# Designing a minibinder against Wag31

Our target is the cell wall synthesis protein Wag31, from Actinomycetes.

Target sequence: MRIGIFPGMIEGMTPSEIHYIAFRKPPLGKRGYDEDDVDDLLERLERFFRDPAGASMTADDVRKAQFRKPPIGKRGYDTGDVDDFLDQVVNEWPQVKTDQSFPGSHRSAS

Starting binder: QPGSYMIYRDLEEFAEKLGKYKDADEALREFLKEYGLYEYPSKRAVEHAREFFAREMEELAAAAQ

Modelled complex:
Amino acid sequence: MRIGIFPGMIEGMTPSEIHYIAFRKPPLGKRGYDEDDVDDLLERLERFFRDPAGASMTADDVRKAQFRKPPIGKRGYDTGDVDDFLDQVVNEWPQVKTDQSFPGSHRSAS
Amino acid sequence: QPGSYMIYRDLEEFAEKLGKYKDADEALREFLKEYGLYEYPSKRAVEHAREFFAREMEELAAAAQ
């Protein structure tokens, strides 16, 4: 065994990066993604990255994720920030047995 | 530069000076001020940063034993 995650070594996306990520609010006058919807996905992602064997989740689940607009009076999370981070998550997905490529994708509010 | 505000590295950099503060709440306030968080961070982000500083300060206290 050579290549992998060692203690004290960061390779790819880590649970800590998911746990601590913070997104900006969208520009004034714009509505981003609903915070609760995004936070729910982040929580699932963190659990998966901490224990991939204990949860069923794929990069495609992240690519297909859609988020509602926030409630009236709330701005939500900046869509660009969320999209960029989730693209990074997909790009750094644990890939030891896949034989397929990852086409890029973006989400839109549903 | 543009894109997600990546708080984890900023937390680690700020942790180098945690010895100046009496507790995690003071550290959190100074962190938010230093990083000019003009966008109100989510409750999730604030609570997670507070947890990080509390844990780091506990470790500093333990290492001083």

Every structure and binding outcome here is a prediction, and none has been tested by experiment.

## I7L and V46A

We begin with two binder substitutions. Ile7, in the first helix, grazes the target's Ile21, while Val46, in the third, has no lasting contact. The modelled interaction gets stronger, so this variant becomes our baseline, the design we build on and compare against.

Leu7 brushes the target's Glu17 and Ile21, Ala46 stays clear, and binder Ser42 gains a hydrogen bond to target Tyr77. The binder may sit better, but we cannot credit either substitution alone.

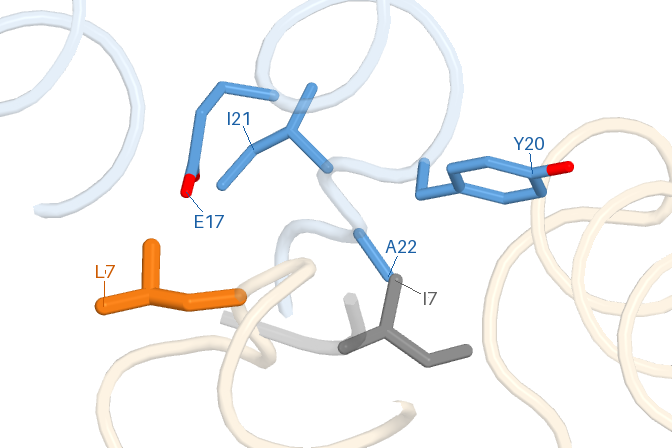
I7L near target Glu17, Tyr20 and Ile21, with the old side chain gray, the new one orange and target residues blue. Dashes in these pictures mark polar contacts in a single prediction; the text counts only contacts that most of the models share.

## Y8E

Binder Tyr8, in the first helix, lies against the target's Ser16, Glu17 and Tyr20. With glutamate here, computed binding is about the same, and we keep tyrosine. Glu8 retains only the Tyr20 contact, suggesting that the other two contribute little.

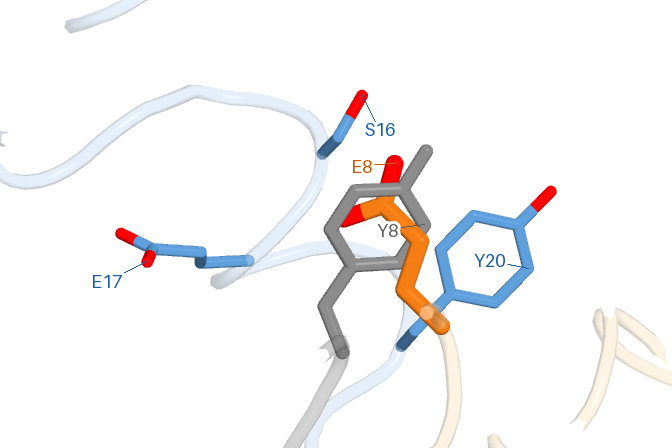
Y8E beside target Ser16, Glu17 and Tyr20.

## L37I and F52M

Next come binder Leu37, a loop residue off the interface, and Phe52, which rests on target Tyr20 from the third helix. Computed binding goes down, and the baseline stands.

Ile37 stays off the target, and Met52 still meets Tyr20. A flexible chain may support that ring less well than another aromatic does, although the loop substitution could also matter.

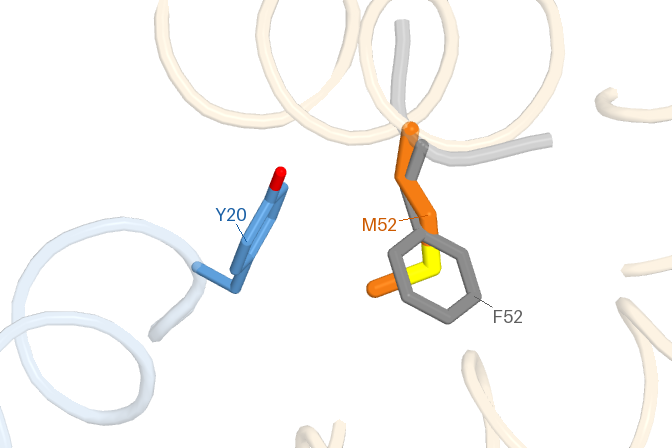
F52M next to target Tyr20.

## M6N

Met6, in the binder's opening loop, touches target Ala22 and shares a backbone hydrogen bond with it. Asparagine here is predicted to boost binding, and we carry it forward.

Asn6 hydrogen-bonds to the backbone of target Glu17 and leans on Tyr20. Binder Ser4 now reaches the target's Ile21, Phe23 and Asp81, while binder Tyr5 and Tyr8 shed some contacts. The benefit may therefore come from the whole loop resettling.

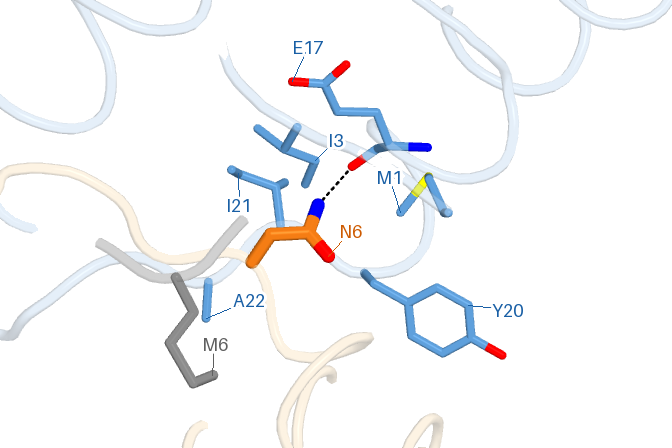
M6N among target Glu17, Tyr20, Ile21 and Ala22.

## E39R and Y40F

Now consider the loop before the binder's third helix, where Glu39 skims target Lys25 and Tyr40 lies on target Phe23 and Arg24. With both replaced, the modelled interaction gets far weaker, and we discard the pair.

This variant has no reliable placement, so we have no contacts to read. Arginine might be repelled by Lys25, and the lost tyrosine hydroxyl might matter too.

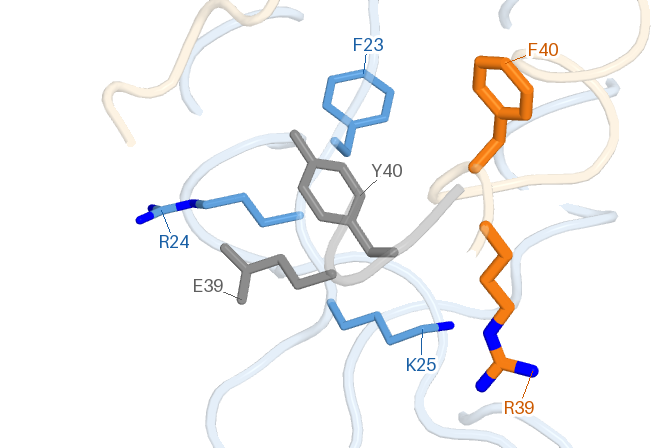
E39R and Y40F overlaid on the baseline's pose, with target Phe23, Arg24 and Lys25.

## S4P and E39D

Binder Ser4 contacts the target's Ile21, Phe23 and Asp81, with a backbone hydrogen bond to the last, and binder Glu39 just reaches target Lys25. We substitute proline and aspartate, and computed binding goes up. Both join the baseline.

Pro4 touches the same target residues plus Asp84 and Phe85, and Asp39 forms a backbone hydrogen bond with Lys25. Binder Pro41 also meets Lys25, and binder Arg44 gains salt bridges to target Glu43 and Glu46. These gains seem to outweigh the loosening of binder Asn6 and the loss of Arg44's bond to target Ile21, though we cannot divide the credit between the substitutions.

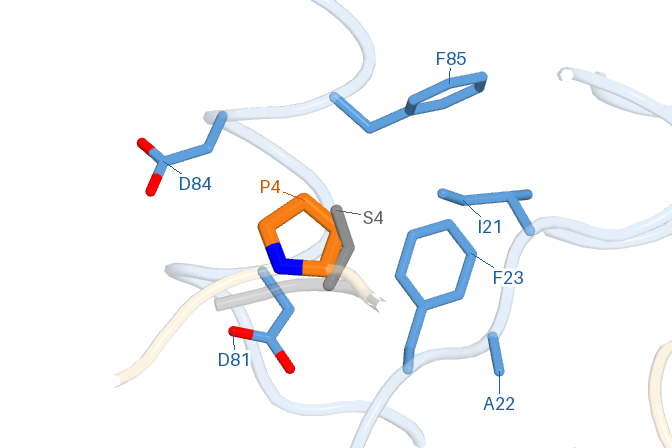
S4P with target Ile21, Phe23, Asp81, Asp84 and Phe85.

## P4N and L7I

This variant changes Pro4, seated on that patch, and binder Leu7, which now touches target Ala22 and pairs with the backbone of Tyr20. The substitutions are predicted to diminish binding, so neither stays.

Asn4 keeps only the target's Ile21 and Phe85. Ile7 preserves the backbone bond but leans on Tyr20 instead of Ala22, and binder Arg44 loses its bridge to target Glu43. A polar amide may suit the partly hydrophobic patch poorly, but isoleucine could share the blame.

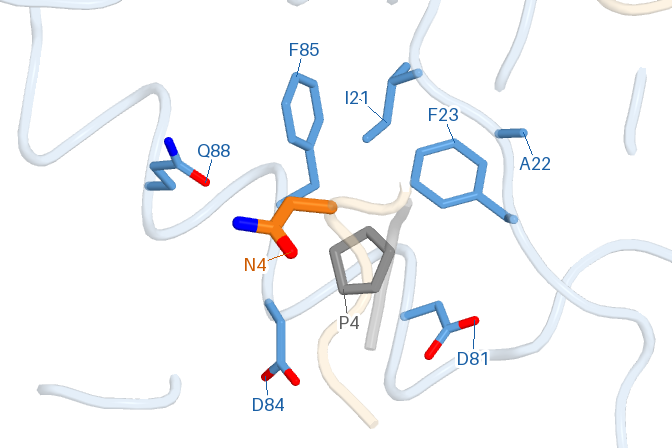
P4N facing target Ile21, Phe23, Asp81, Asp84 and Phe85.

## Y40F

Here we remove only the hydroxyl of binder Tyr40, which lies along the target's Ala22, Phe23 and Arg24. The modelled interaction gets weaker, and tyrosine remains.

Phe40 makes no persistent contact, and the binder's neighbouring Pro41, Ser42 and Arg44 each lose an interaction. The hydroxyl probably helps position this loop. The larger drop in the earlier pairing hints that E39R added harm, although the baseline was different then.

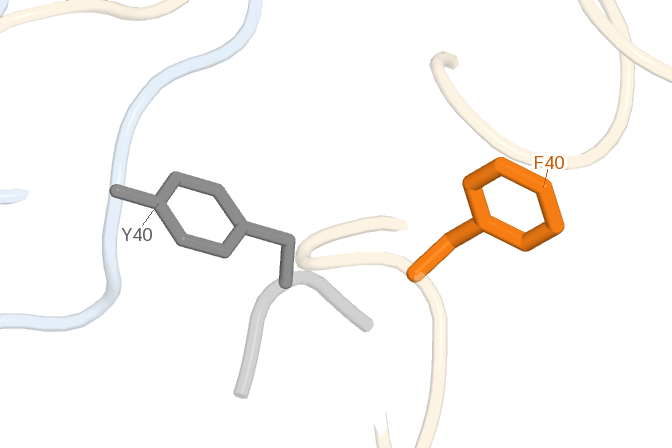
Y40F with the old binder overlaid on the new pose and no target residue near enough to draw.

## Q1G and H48N

The binder's Gln1 has no regular partner. Its His48, in the third helix, rests on target His19 and Tyr20 and hydrogen-bonds to the His19 backbone. Replacing both leaves computed binding essentially unchanged, and the baseline holds.

Gly1 bonds through its backbone to target Arg24. Asn48 reproduces the histidine's contacts, plausibly because its amide offers a similar hydrogen bond donor.

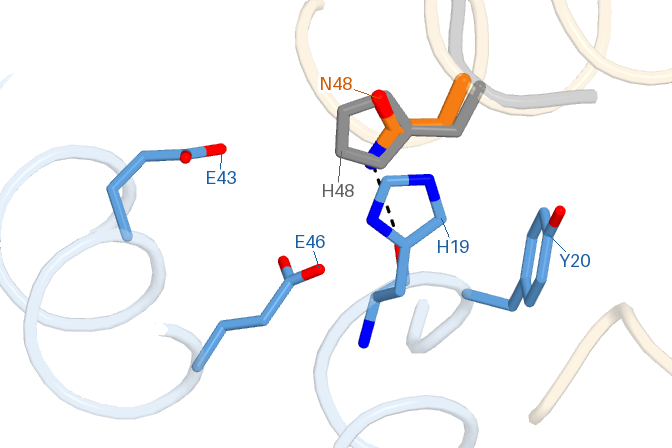
H48N near target His19, Tyr20, Glu43 and Glu46.

## A45I and H48T

We now change that same histidine along with binder Ala45, which sits against target Ala22. Computed binding goes down sharply, and we keep neither substitution.

Ile45 still touches Ala22, but Thr48 holds only target Tyr20 and loses His19. Binder Arg44 also loses its salt bridges. Threonine may be too short for the bond that histidine and asparagine make, and the bulkier isoleucine may displace the helix.

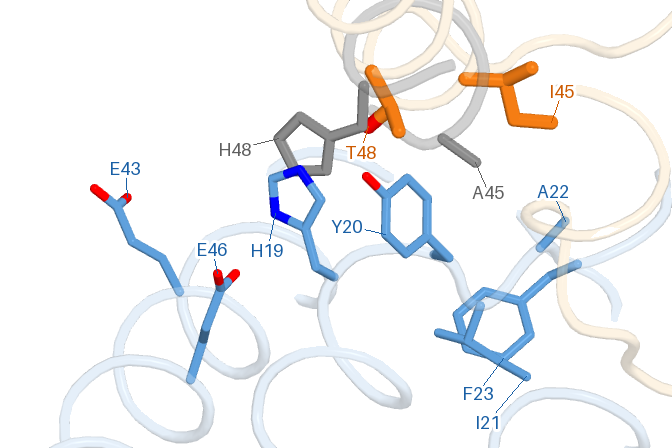
A45I and H48T with target His19, Tyr20, Ala22, Glu43 and Glu46.

## E58A

Binder Glu58 sits farther along the third helix, without stable target contact. Alanine leaves the modelled interaction much as it was and is not adopted. It finds no partner either, which probably explains the indifference.

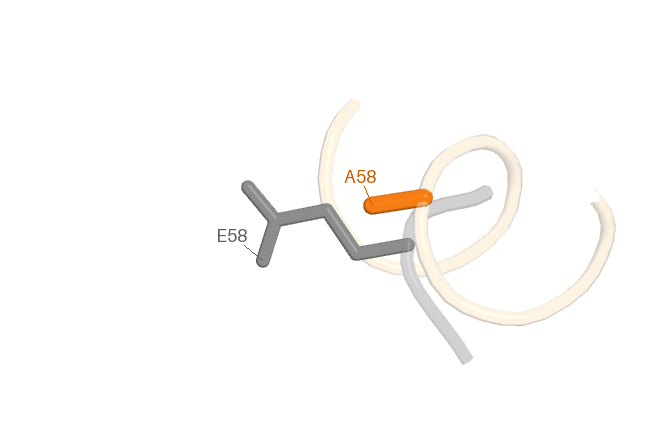
E58A, with no target residue close enough to show.

## Y5L and F52K

Binder Tyr5 pairs its backbone with target Ala22, while Phe52 supports target Tyr20. Leucine and lysine in their places are predicted to diminish binding greatly, so the baseline stays.

Leu5 preserves the backbone bond, but Lys52 hardly reaches Tyr20, and binder Arg44 loses its bridge to target Glu43. Lost aromatic packing would fit both this result and the methionine variant, though neither isolates position 52.

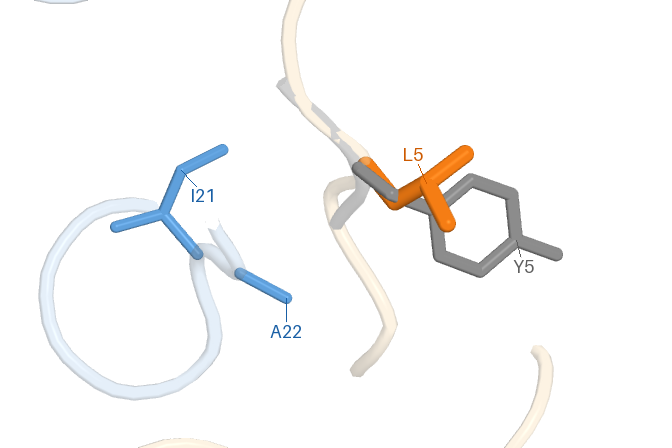
Y5L beside target Ile21 and Ala22.

## P4I

We return to binder Pro4, on the target's Ile21, Phe23, Asp81, Asp84 and Phe85. With isoleucine, the modelled interaction gets much weaker, and we retain proline.

Ile4 keeps those partners except Asp84, while binder Pro41 leaves target Lys25 and the bridge to target Glu43 breaks. Hydrophobicity alone is apparently not enough. Proline's ring may hold a loop shape that serine, asparagine and isoleucine cannot.

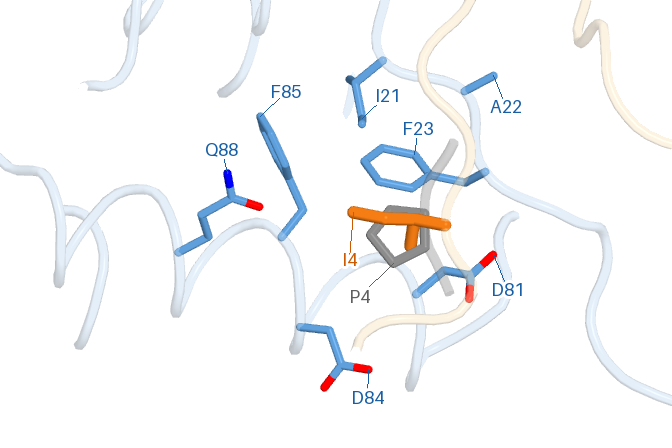
P4I among target Ile21, Phe23, Asp81, Asp84 and Phe85.

## P2Y

Near the binder's tip, Pro2 only brushes target Arg24. Computed binding holds level with tyrosine, which we leave behind. Tyr2 makes the same glancing contact, so its larger ring appears to add little.

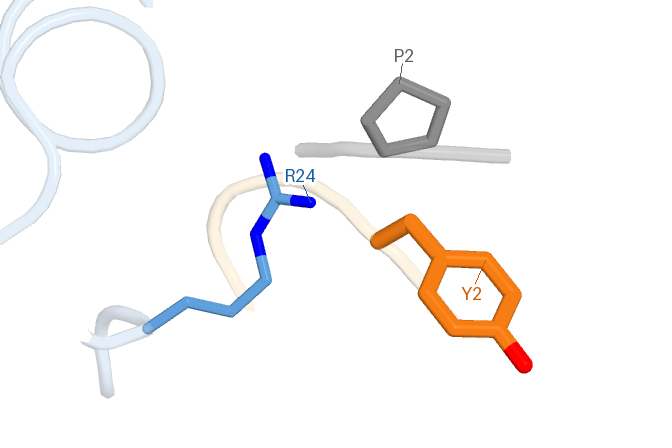
P2Y next to target Arg24.

## N6L and L7I

Binder Asn6 now only grazes the target's Glu17, Tyr20 and Ile21, while Leu7 touches target Ala22 and bonds to the Tyr20 backbone. With both substituted, computed binding goes down, and we set the variant aside.

Leu6 fits more closely against those same neighbours, so closer packing is no guarantee. Ile7 keeps its backbone bond but again trades Ala22 for Tyr20. A preference for leucine fits every comparison at position 7, though each includes another substitution.

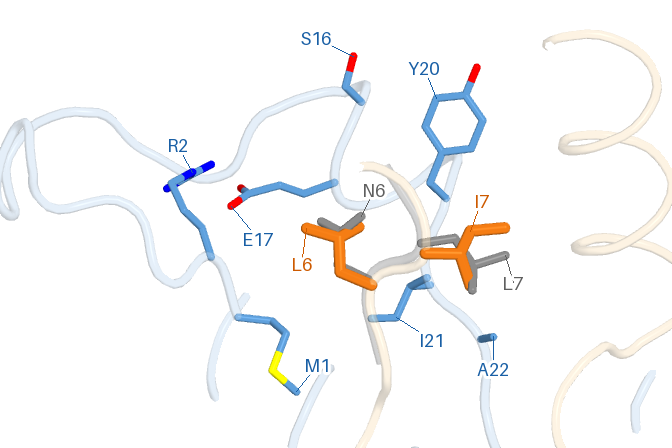
N6L and L7I with target Glu17, Tyr20, Ile21 and Ala22.

## Y8F

In this baseline, binder Tyr8 contacts just target Tyr20. Phenylalanine makes no clear difference to predicted binding, so tyrosine stays. Phe8 keeps the contact, suggesting that this hydroxyl is dispensable. Binder Ser42 also loses its hydrogen bond to target Tyr77, at no evident cost.

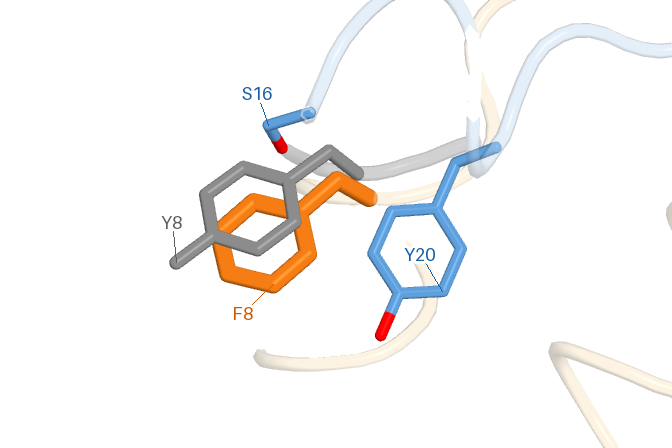
Y8F near target Ser16 and Tyr20.

## G3D

Gly3, in the binder's opening loop, hydrogen-bonds through its backbone to target Asp81. Aspartate is predicted to diminish binding, and we keep glycine.

Asp3 puts a negative charge near target Asp84, and binder Tyr40, Pro41 and Arg44 each lose a contact. Repulsion is a likely cause, perhaps together with the loss of glycine's backbone freedom.

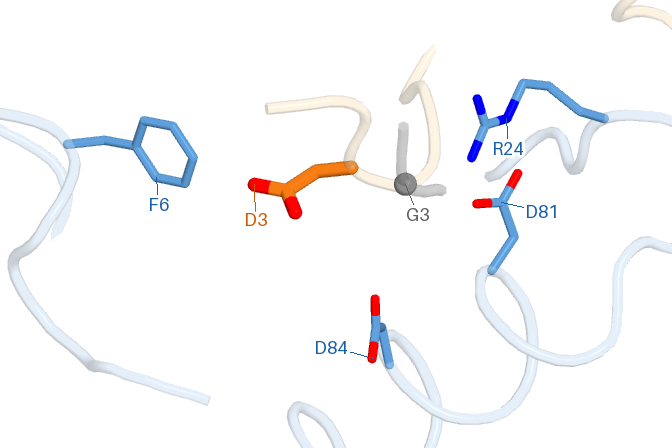
G3D with target Arg24, Asp81 and Asp84.

## S42G

Binder Ser42, just before the third helix, touches the target's Ala22 and Tyr77 and hydrogen-bonds to the latter. With glycine, the modelled interaction gets stronger, giving us a new baseline.

Gly42 only skims the target's Phe23, Glu35 and Tyr77, and binder Pro41 leaves target Lys25. The contacts do not explain the gain, though glycine may let the loop turn with less strain.

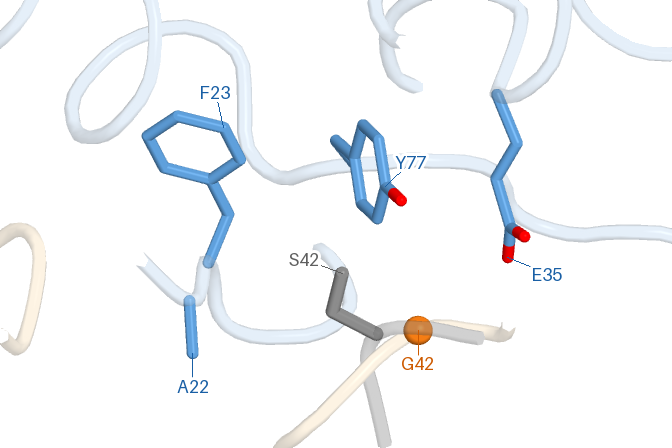
S42G among target Ala22, Phe23, Glu35 and Tyr77.

## Y8E with Gly42 in place

Binder Tyr8 still rests on target Tyr20, and we try glutamate again. Computed binding stays about level, so the baseline is unchanged. Glu8 maintains the contact, further evidence that this position needs no aromatic ring.

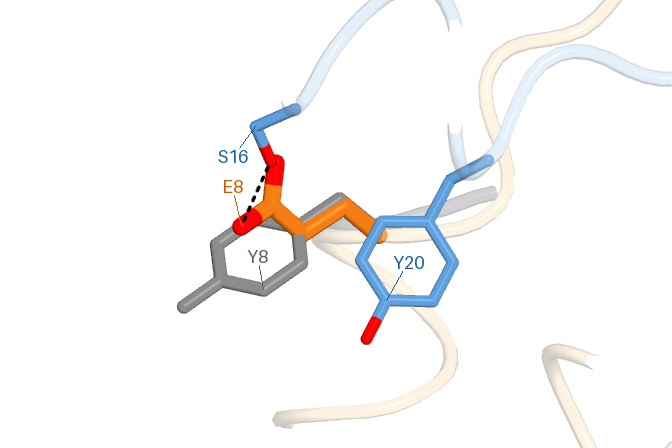
Y8E alongside target Ser16 and Tyr20.

## What Wag31 wants from a binder

The best design carries S4P, M6N, I7L, E39D, S42G and V46A. Its interface is confidently predicted, and its modelled interaction is far stronger than the starting binder's.

Final binder: QPGPYNLYRDLEEFAEKLGKYKDADEALREFLKEYGLYDYPGKRAAEHAREFFAREMEELAAAAQ

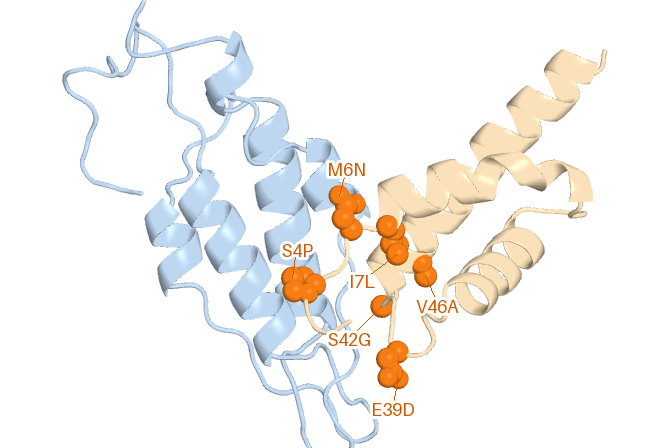
The final complex, with the target pale blue, the binder pale orange and side chains that differ from the start as orange spheres.

The predictions favor a binder that follows the target from His19 to Lys25. Binder positions 5, 7 and 39 make backbone hydrogen bonds with target Ala22, Tyr20 and Lys25, respectively. Around the target's Tyr20 gather binder Tyr8, Leu11, His48 and Phe52, with Arg55 adding a hydrogen bond. Binder Lys43 forms a salt bridge to target Asp36, and binder Arg44 to target Glu43 and Glu46, although no variant tests these charges directly.

On the binder, the clearest predicted preferences are proline at 4, tyrosine at 40, and glycine at 3 and 42. Paired substitutions point more tentatively to leucine at 7, a small residue at 45, a hydrogen bond donor with enough reach at 48, and an aromatic ring at 52. Positions 2, 8 and 58 tolerate the changes tried.

The predictions disfavor an acid at binder position 3, isoleucine at 4 and loss of the hydroxyl at 40. With less certainty, they also argue against a positive charge at 39 or 52.